# Side-chain preferences at a modelled nanobody interface with MYLIP-A

The target was the zebrafish (Danio rerio) E3 ubiquitin-protein ligase MYLIP-A, represented by this sequence: MLCHVTRPDAVVMEIEVDAKANGEDCLNKVCRKLGIIEVDYFGLQFSGSKGENLWLNLRNRISQQMDNLTPCRLRLRVKFFVEPHLILQEQTRHLFFMHVKEDLHRGHLRMCSEQAQELSALLAQAEFGDYNQNTAKYWYTELCGSEPNQTTINSIIAKHKALEGLSQASVEYQALQLVSSLEHYGVEWHWARDAEAQRLAIGVGPEGIAICRDDFSLVNRISYPIIQIATQSGKSVYLTVTKESSDSVVLLFKLISNRAASGLYRAITETHAFYRCDT

The starting binder was a nanobody (VHH) with this sequence: QVQLVESGGGLVQPGGSLRLSCAASGFTFSDNYMTWVRQAPGKGPEWIATITSGGSTWRDDSTKGRFTISRDNAKNTLYLQMTSLKPEDTALYYCTADIRHFTADEGSEYDYRGPGTQVTVSS

A model of the two together, with the target as the first chain:
């Protein structure tokens, strides 16, 4: 079975696995080819028939999970984010940085203007090197996706000049330190509806679950210790949580597909397990 | 309460046929994906086939053309039609639904499955 695995930097790897291979077999081959020993931070994603972004279950056969196997199209992504100082390998930090760079380009990261300008300078130093007045305008336009105003450009220039002589590895580490300070670092977002069919954005992260409206305004936070039970059935996910009064309440989330519901269920249970073991 | 009960297994000669049934209750059967799995003595579970709520199917290549998964949502019943049976098809056959349950107190996860129905193919 031939897998096309797209890296966070858009480079495609061709990985051959047995026809009965599970997801872990493919991930291990990818990580070995990249020289990554820190496999536990990573996973493989694929697209569902309704446009869902799904994690390949590492313990199940690939052929059980995918609609198309000729070729099997996968994306290597960071599944579990940790503080940058916990990452042992420079190559692992580089893949984390590339993941963050893609999220910034897609507008998935929220930060204040000062942080965005600092990050832009770090990205410019990492990709293009020391500040160069002849080409920097083109660099910042490319990184931001549109031409910044002159005040923003001047701020980025000042920050970029301060990075002169720093290696790509050093500024990638500083970029990860900046991004790791953001409120939603390591949060995975899932779209759902409540029992009244109202749209919700469900954020699953190291500290628990954020329930937000479709504009990302916070409705509730659920820490992992108050979750008694998590259940997935069909398109639905149920959470039984403990109230302050010691009573229980059941929260319902309905997703677009059965596989999306399984994805949210696994995000909750696997993220809880990962960060509990790490601390 | 979720309940899955398999039936239709038995002793059959090589080349024979069987039709397995899985009766479901305690959930909205028509909303769930259903799966057949088998487990031979001393081996791990082996996925056979899955059917969506809308009737789309996919299956393992080893039983392709011999085994057919189907469902009747009006009867809350899942089926596996087995033909051209071989001795290596001898196993416990059970059904599952896409229902998963995690309890924080025990830190354990389990799937709902039936007790299974034994299929024995003997030459």
């Amino acid at each position: 079975m031939l897998c096309h695995v797209t890296r966070p930097d858009a480079v495609v790897m061709e990985i051959e696995v047995d026809a009965k291979a599970n997801g872990e077999d493919c991930l291990n081959k990818v990580c070995r080819k990249l020289g990554i020993i820190e496999v536990d931070y990573f996973g493989l994603q694929f697209s569902g028939s309704k446009g869902e972004n799904l994690w390949l279950n590492l313990r199940n056969r690939i052929s059980q999970q995918m609609d198309n196997l000729t070729p099997c199209r996968l994306r290597l992504r960071v599944k579990f984010f940790v503080e940058p100082h916990l990452i042992l390998q420079e190559q692992t930090r580089h893949l984390f940085f590339m993941h963050v760079k893609e999220d910034l380009h897609r507008g998935h990261l929220r930060m204040c203007s000062e942080q965005a300008q600092e990050l832009s300078a770090l990205l410019a130093q990492a990709e293009f090197g020391d500040y160069n007045q002849n080409t920097a305008k083109y660099w910042y336009t490319e990184l931001c996706g549109s031409e910044p105003n002159q005040t923003t450009i001047n701020s980025i220039i000042a920050k970029h000049k301060a990075l002169e002589g720093l290696s790509q590895a050093s500024v990638e580490y500083q970029a990860l330190q900046l991004v790791s300070s953001l409120e939603h670092y390591g949060v995975e977002w899932h779209w759902a509806r409540d029992a009244e069919a109202q749209r919700l954005a469900i954020g699953v992260g190291p500290e628990g679950i954020a329930i937000c409206r479709d504009d990302f305004s916070l409705v509730n936070r659920i820490s992992y210790p108050i979750i008694q039970i998590a259940t997935q059935s069909g398109k639905s996910v149920y959470l039984t949580v403990t109230k302050e009064s010691s009573d229980s309440v059941v929260l319902l989330f309905k997703l677009i597909s059965n596989r999306a519901a399984s994805g949210l269920y696994r995000a909750i249970t696997e993220t809880h397990a990962f960060y509990r073991c790490d601390t | 309460q979720v309940q899955l009960v398999e039936s239709g297994g038995g002793l059959v000669q090589p080349g024979g046929s069987l039709r397995l049934s899985c009766a479901a209750s305690g959930f909205t059967f028509s909303d769930n994906y259903m799966t057949w799995v088998r487990q031979a003595p001393g081996k791990g579970p082996e996925w056979i086939a899955t059917i969506t709520s809308g009737g789309s199917t996919w299956r393992d290549d080893s039983t392709k053309g011999r085994f057919t998964i189907s469902r009747d949502n009006a009867k809350n019943t899942l089926y596996l039609q087995m033909t051209s049976l071989k001795p290596e098809d001898t196993a416990l056959y059970y059904c599952t639904a896409d229902i998963r349950h995690f309890t924080a107190d025990e830190g354990s996860e389990y799937d709902y499955r039936g007790p299974g129905t034994q299929v024995t193919v003997s030459s």

Residues are numbered sequentially along each chain, without an antibody numbering scheme. The site centred on a target strand running from Gln228 to Ser233 and a neighbouring helix bearing Asn258, Tyr265 and Thr269. The binder's third complementarity-determining region (CDR3) paired with the strand through backbone hydrogen bonds and placed side chains against the helix. CDR1 met target Ser233 and Asn258, while the framework reached target Arg61 and Gln64.

All structures and binding outcomes described here were computed, and none was measured. Each trial introduced a mutation into the best design so far, termed the parent sequence.

## Trial 1: R100H

The CDR3 mutation R100H was predicted to weaken binding greatly. Binder Arg100 had paired its backbone with target Gln232 and rested against Tyr265, despite lying near the like charge of target Arg266. With histidine, the binder could not be placed reliably. A short, rigid imidazole may be unable to follow arginine's path across the tyrosine ring, and the mutation was discarded.

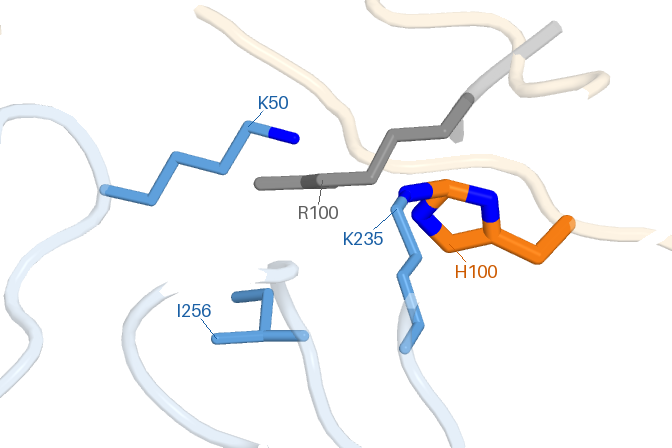
R100H with the old binder laid onto the new pose, showing the old side chain in gray, the new one in orange and target Lys50, Lys235 and Ile256 in blue. In every panel, a dashed line is a polar contact in that particular model; only those that persist from model to model count as bonds in the text.

## Trial 2: F102H

With F102H, also in CDR3, computed binding went down sharply. Binder Phe102 had bridged strand and helix, hydrogen bonding to the backbone of target Ala230 and packing against Ala230, Tyr265 and Thr269. The variant gave no dependable binding geometry. Although aromatic, histidine is smaller and more polar than phenylalanine, which probably made it a poor cover for this surface. Phe102 was retained.

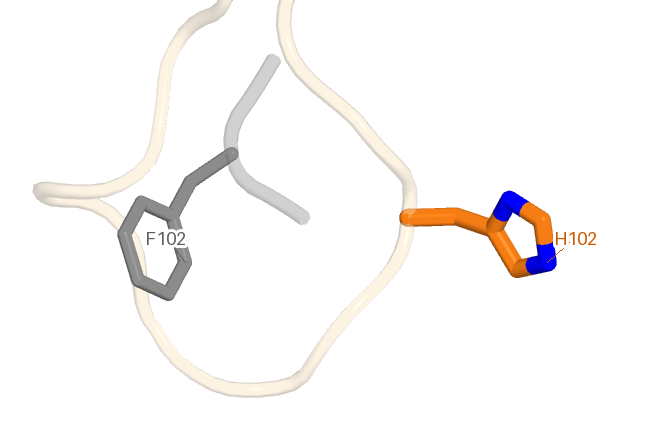
F102H with the old binder superimposed on the new pose and no target residue near enough to draw.

## Trial 3: E109L

The E109L variant underperformed the parent sequence in silico by a wide margin. Glu109, late in CDR3, had packed against and hydrogen bonded to target Tyr265, whereas leucine only grazed it. Binder Phe102 also lost its packing against target Tyr265 and Thr269.

Elsewhere, binder Tyr33 gained contact with target Arg259, and binder Arg100 settled against target Gln232, clear of Arg266, but these changes did not compensate. Leucine's side chain cannot accept a hydrogen bond, so the result suggested that the carboxylate helped seat CDR3 on the helix. Glu109 stayed.

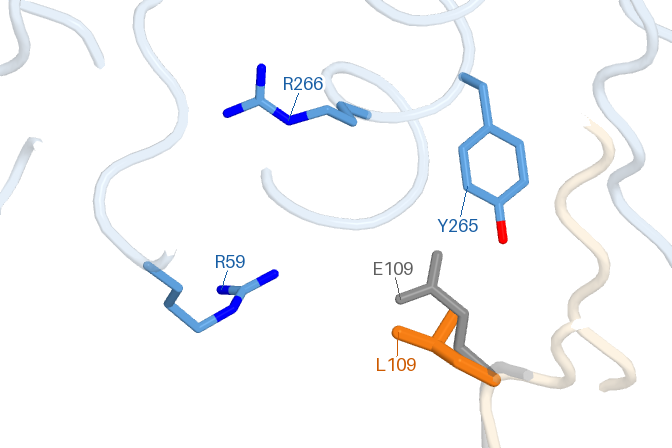
E109L shown with target Arg59, Tyr265 and Arg266.

## Trial 4: D98Q

The modelled interaction got much weaker with D98Q. Near the start of CDR3, Asp98 had hydrogen bonded through its backbone to target Gln232 and Gly234, and through its side chain to target Asn258. The glutamine complex was too uncertain for contacts to be assigned. Glutamine is longer and uncharged, and either difference could have disturbed this link between strand and helix. The parent sequence was unchanged.

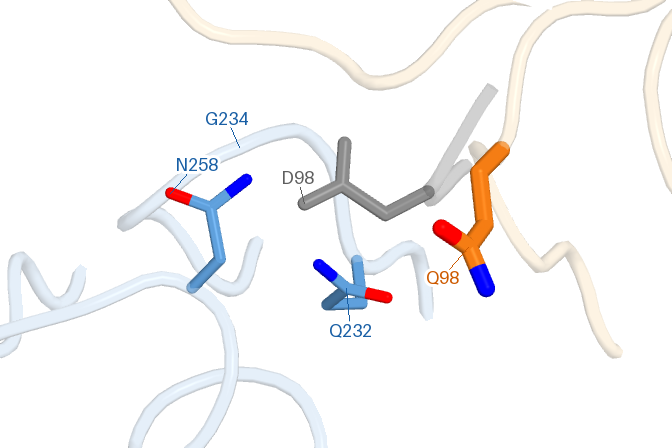
D98Q shown with target Gln232, Gly234 and Asn258.

## Trial 5: F102Y

The mutation F102Y was predicted to strengthen binding. Binder Tyr102 preserved the backbone bond to target Ala230 and the packing against Ala230, Tyr265 and Thr269, while adding packing and a hydrogen bond with target His272. The likely advantage was that tyrosine kept the six-membered ring and extended a hydroxyl to a polar partner farther along the helix. This variant became the parent sequence.

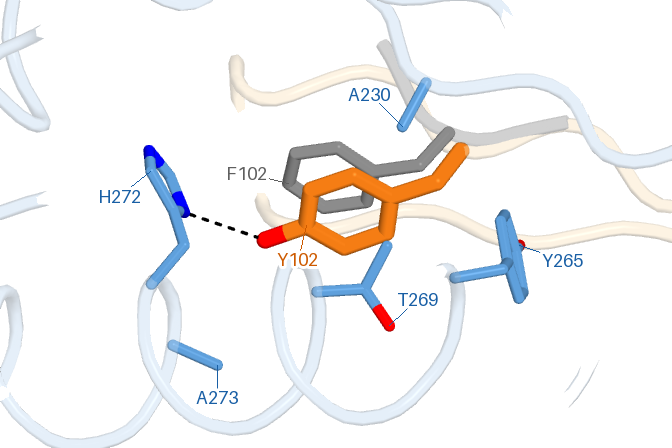
F102Y shown with target Ala230, Tyr265, Thr269, His272 and Ala273.

## Trial 6: H101W

Computed binding went down steeply when H101W was introduced into CDR3. Binder His101 had lain against target Ile229 and hydrogen bonded to Thr231, both on the strand. No trustworthy pose emerged with tryptophan. Its bulky indole may have been difficult to accommodate while the flanking binder residues remained paired with the strand, and the mutation was not kept.

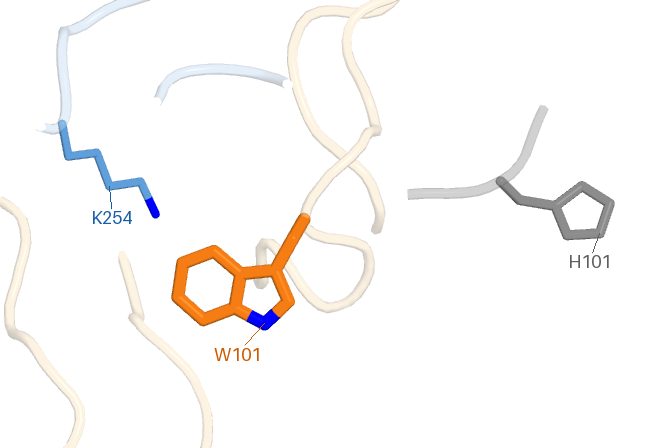
H101W with the old binder laid onto the new pose and target Lys254 drawn.

## Trial 7: R100N

R100N made the modelled interaction far weaker. In the parent sequence, Arg100 formed a side-chain hydrogen bond to target Gln232 alongside its backbone pairing and its contact with target Tyr265. The asparagine variant's placement was uncertain. Asparagine can form hydrogen bonds but lacks arginine's length and charge, so polarity alone appeared insufficient. Arg100 remained.

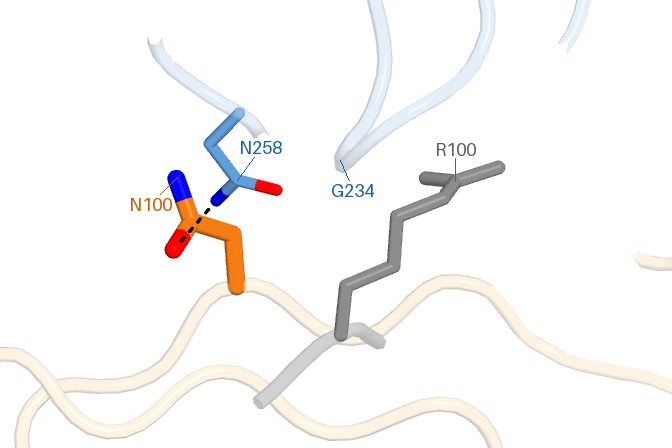
R100N with the old binder superimposed on the new pose, alongside target Gly234 and Asn258.

## Trial 8: H101V

H101V left computed binding about the same. Valine gave up histidine's hydrogen bond to target Thr231 and its packing against Ile229, making only glancing contact with those residues, Ala230 and Tyr265. A salt bridge appeared between binder Glu109 and target Arg59. The imidazole therefore seemed dispensable, perhaps because valine's preference for extended backbones, or the new salt bridge, offset the losses. With no clear gain, the parent sequence kept His101.

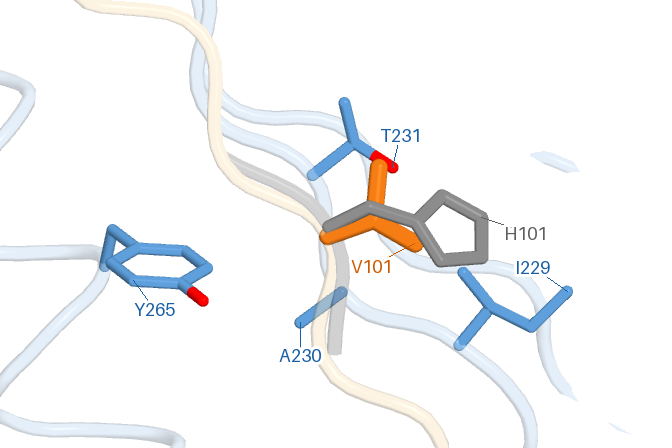
H101V shown with target Ile229, Ala230, Thr231 and Tyr265.

## Trial 9: D98S

The D98S variant greatly underperformed in silico. Binder Asp98 had connected target Gln232, Gly234 and Asn258, but serine yielded no reliable arrangement to compare with this. Its short hydroxyl side chain might not reach Asn258. Taken with D98Q, the result pointed to a need for aspartate's particular length, its charge or both, and Asp98 was retained.

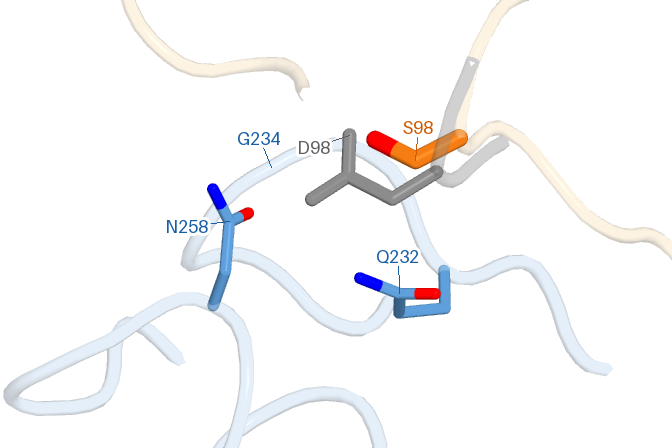
D98S shown with target Gln232, Gly234 and Asn258.

## Trial 10: Y102K

Y102K was predicted to weaken binding severely. Binder Tyr102 had covered target Ala230, Tyr265 and Thr269 and hydrogen bonded to His272, whereas the lysine variant could not be positioned with confidence. A flexible, charged chain was presumably a poor substitute for a broad, largely nonpolar ring between strand and helix. The mutation was dropped.

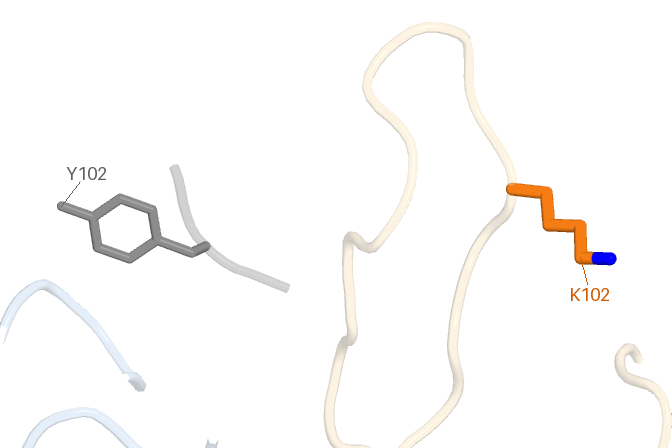
Y102K with the old binder laid onto the new pose and no target residue within drawing range.

## Trial 11: H101T

With H101T, computed binding went up slightly. Threonine maintained the hydrogen bond to target Thr231, although the packing against Ile229 was lost, as was that of binder Trp58 against target Gln64. Threonine shares valine's compact, β-branched shape but carries a hydroxyl, so it may have combined a strand-compatible backbone with the polar contact that histidine had supplied. H101T joined F102Y in the parent sequence.

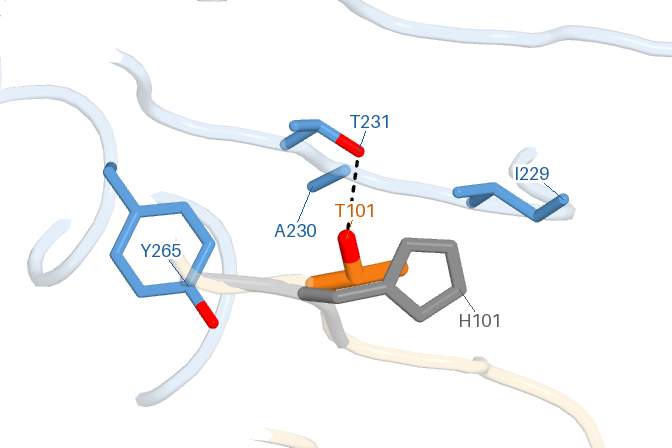
H101T shown with target Ile229, Ala230, Thr231 and Tyr265.

## Trial 12: R100A

After R100A, the modelled interaction got much weaker. Truncation removed the side chain that had hydrogen bonded to target Gln232 and lain against Tyr265, and no dependable pose remained. Any relief of repulsion from target Arg266 was apparently outweighed. As with histidine and asparagine, the result suggested that arginine's reach and guanidinium group mattered, and Arg100 was kept.

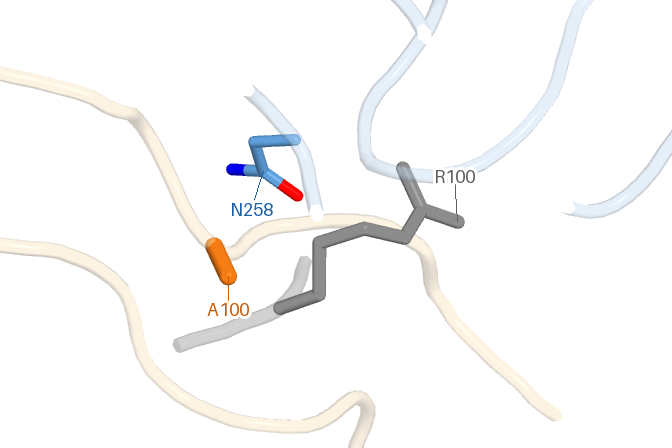
R100A with the old binder superimposed on the new pose and target Asn258 drawn.

## Trial 13: A104F

The CDR3 variant A104F outperformed the parent sequence in silico. Binder Ala104 had paired with and packed against target Gln228, and its backbone had hydrogen bonded to target Arg276. Phenylalanine lacked the Arg276 bond but preserved the Gln228 contacts and reached target Tyr224, Ile227, Ile229, Ala230, Ile268 and His272. Binder Trp58 also regained its packing against target Gln64.

The ring probably filled a largely hydrophobic recess between strand and helices, burying surface that a methyl group could not reach. A104F was carried forward.

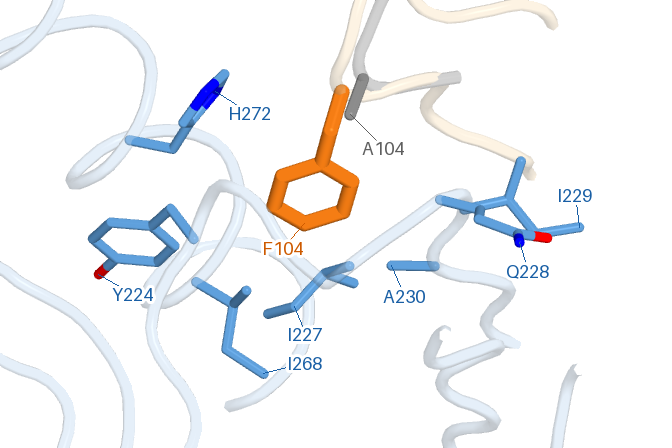
A104F shown with target Tyr224, Ile227, Gln228, Ile229, Ala230, Ile268 and His272.

## Trial 14: D98H

D98H sent computed binding down sharply. Aspartate's hydrogen bonds to target Gln232, Gly234 and Asn258 gave way to marginal contact with Gln232 and Ser233. Binder Asp31 lost its backbone bond to target Asn258. In the framework, Glu46 lost a salt bridge to target Lys20, and Trp47 its packing against target Ser63.

A new hydrogen bond from binder Arg100 to target Ser262 and packing of binder Thr101 against target Ile229 did not compensate. The bulkier ring plausibly displaced the start of CDR3, with effects that spread across the interface. Asp98 stayed.

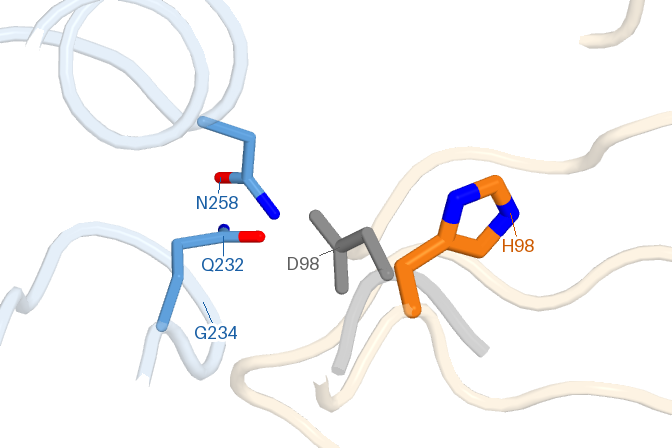
D98H shown with target Gln232, Gly234 and Asn258.

## The resulting design and the preferences of the site

The best design, obtained in trial 13, combined H101T, F102Y and A104F and far outperformed the starting nanobody in silico.

Its sequence was: QVQLVESGGGLVQPGGSLRLSCAASGFTFSDNYMTWVRQAPGKGPEWIATITSGGSTWRDDSTKGRFTISRDNAKNTLYLQMTSLKPEDTALYYCTADIRTYTFDEGSEYDYRGPGTQVTVSS

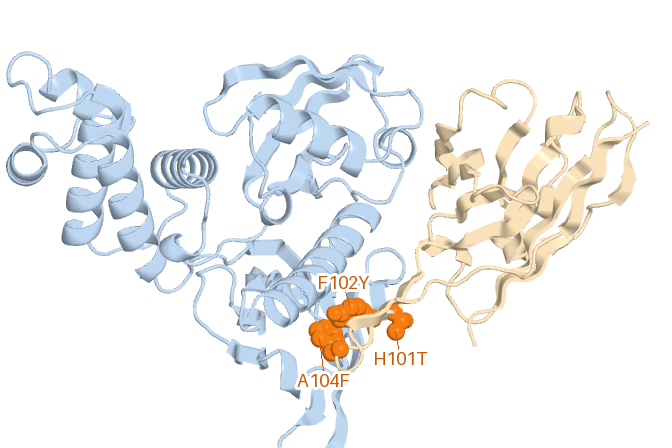
The whole final complex, with the target in pale blue, the binder in pale orange and the side chains that differ from the start as orange spheres.

In this confidently modelled complex, binder positions 98, 100, 102 and 104 paired their backbones with target Gly234, Gln232, Ala230 and Gln228, respectively. CDR1, CDR2 and the framework supplied further contacts, but their preferences were not tested.

Along CDR3, the predictions favoured aspartate at 98 to bond with target Asn258, and arginine at 100 to span target Gln232 and Tyr265. At 101, the small, polar threonine held a slight edge over histidine, and valine was tolerated. Aromatic rings were preferred between strand and helix, with tyrosine at 102 reaching target His272 and phenylalanine at 104 occupying the hydrophobic recess. Glutamate at 109 provided a polar partner for target Tyr265.

The predictions argued against glutamine, serine or histidine at 98, shorter side chains at 100, tryptophan's bulk at 101, histidine or lysine at 102, and leucine at 109. Overall, they favoured a binder that preserved the strand pairing and its polar anchors while extending aromatic packing beside them.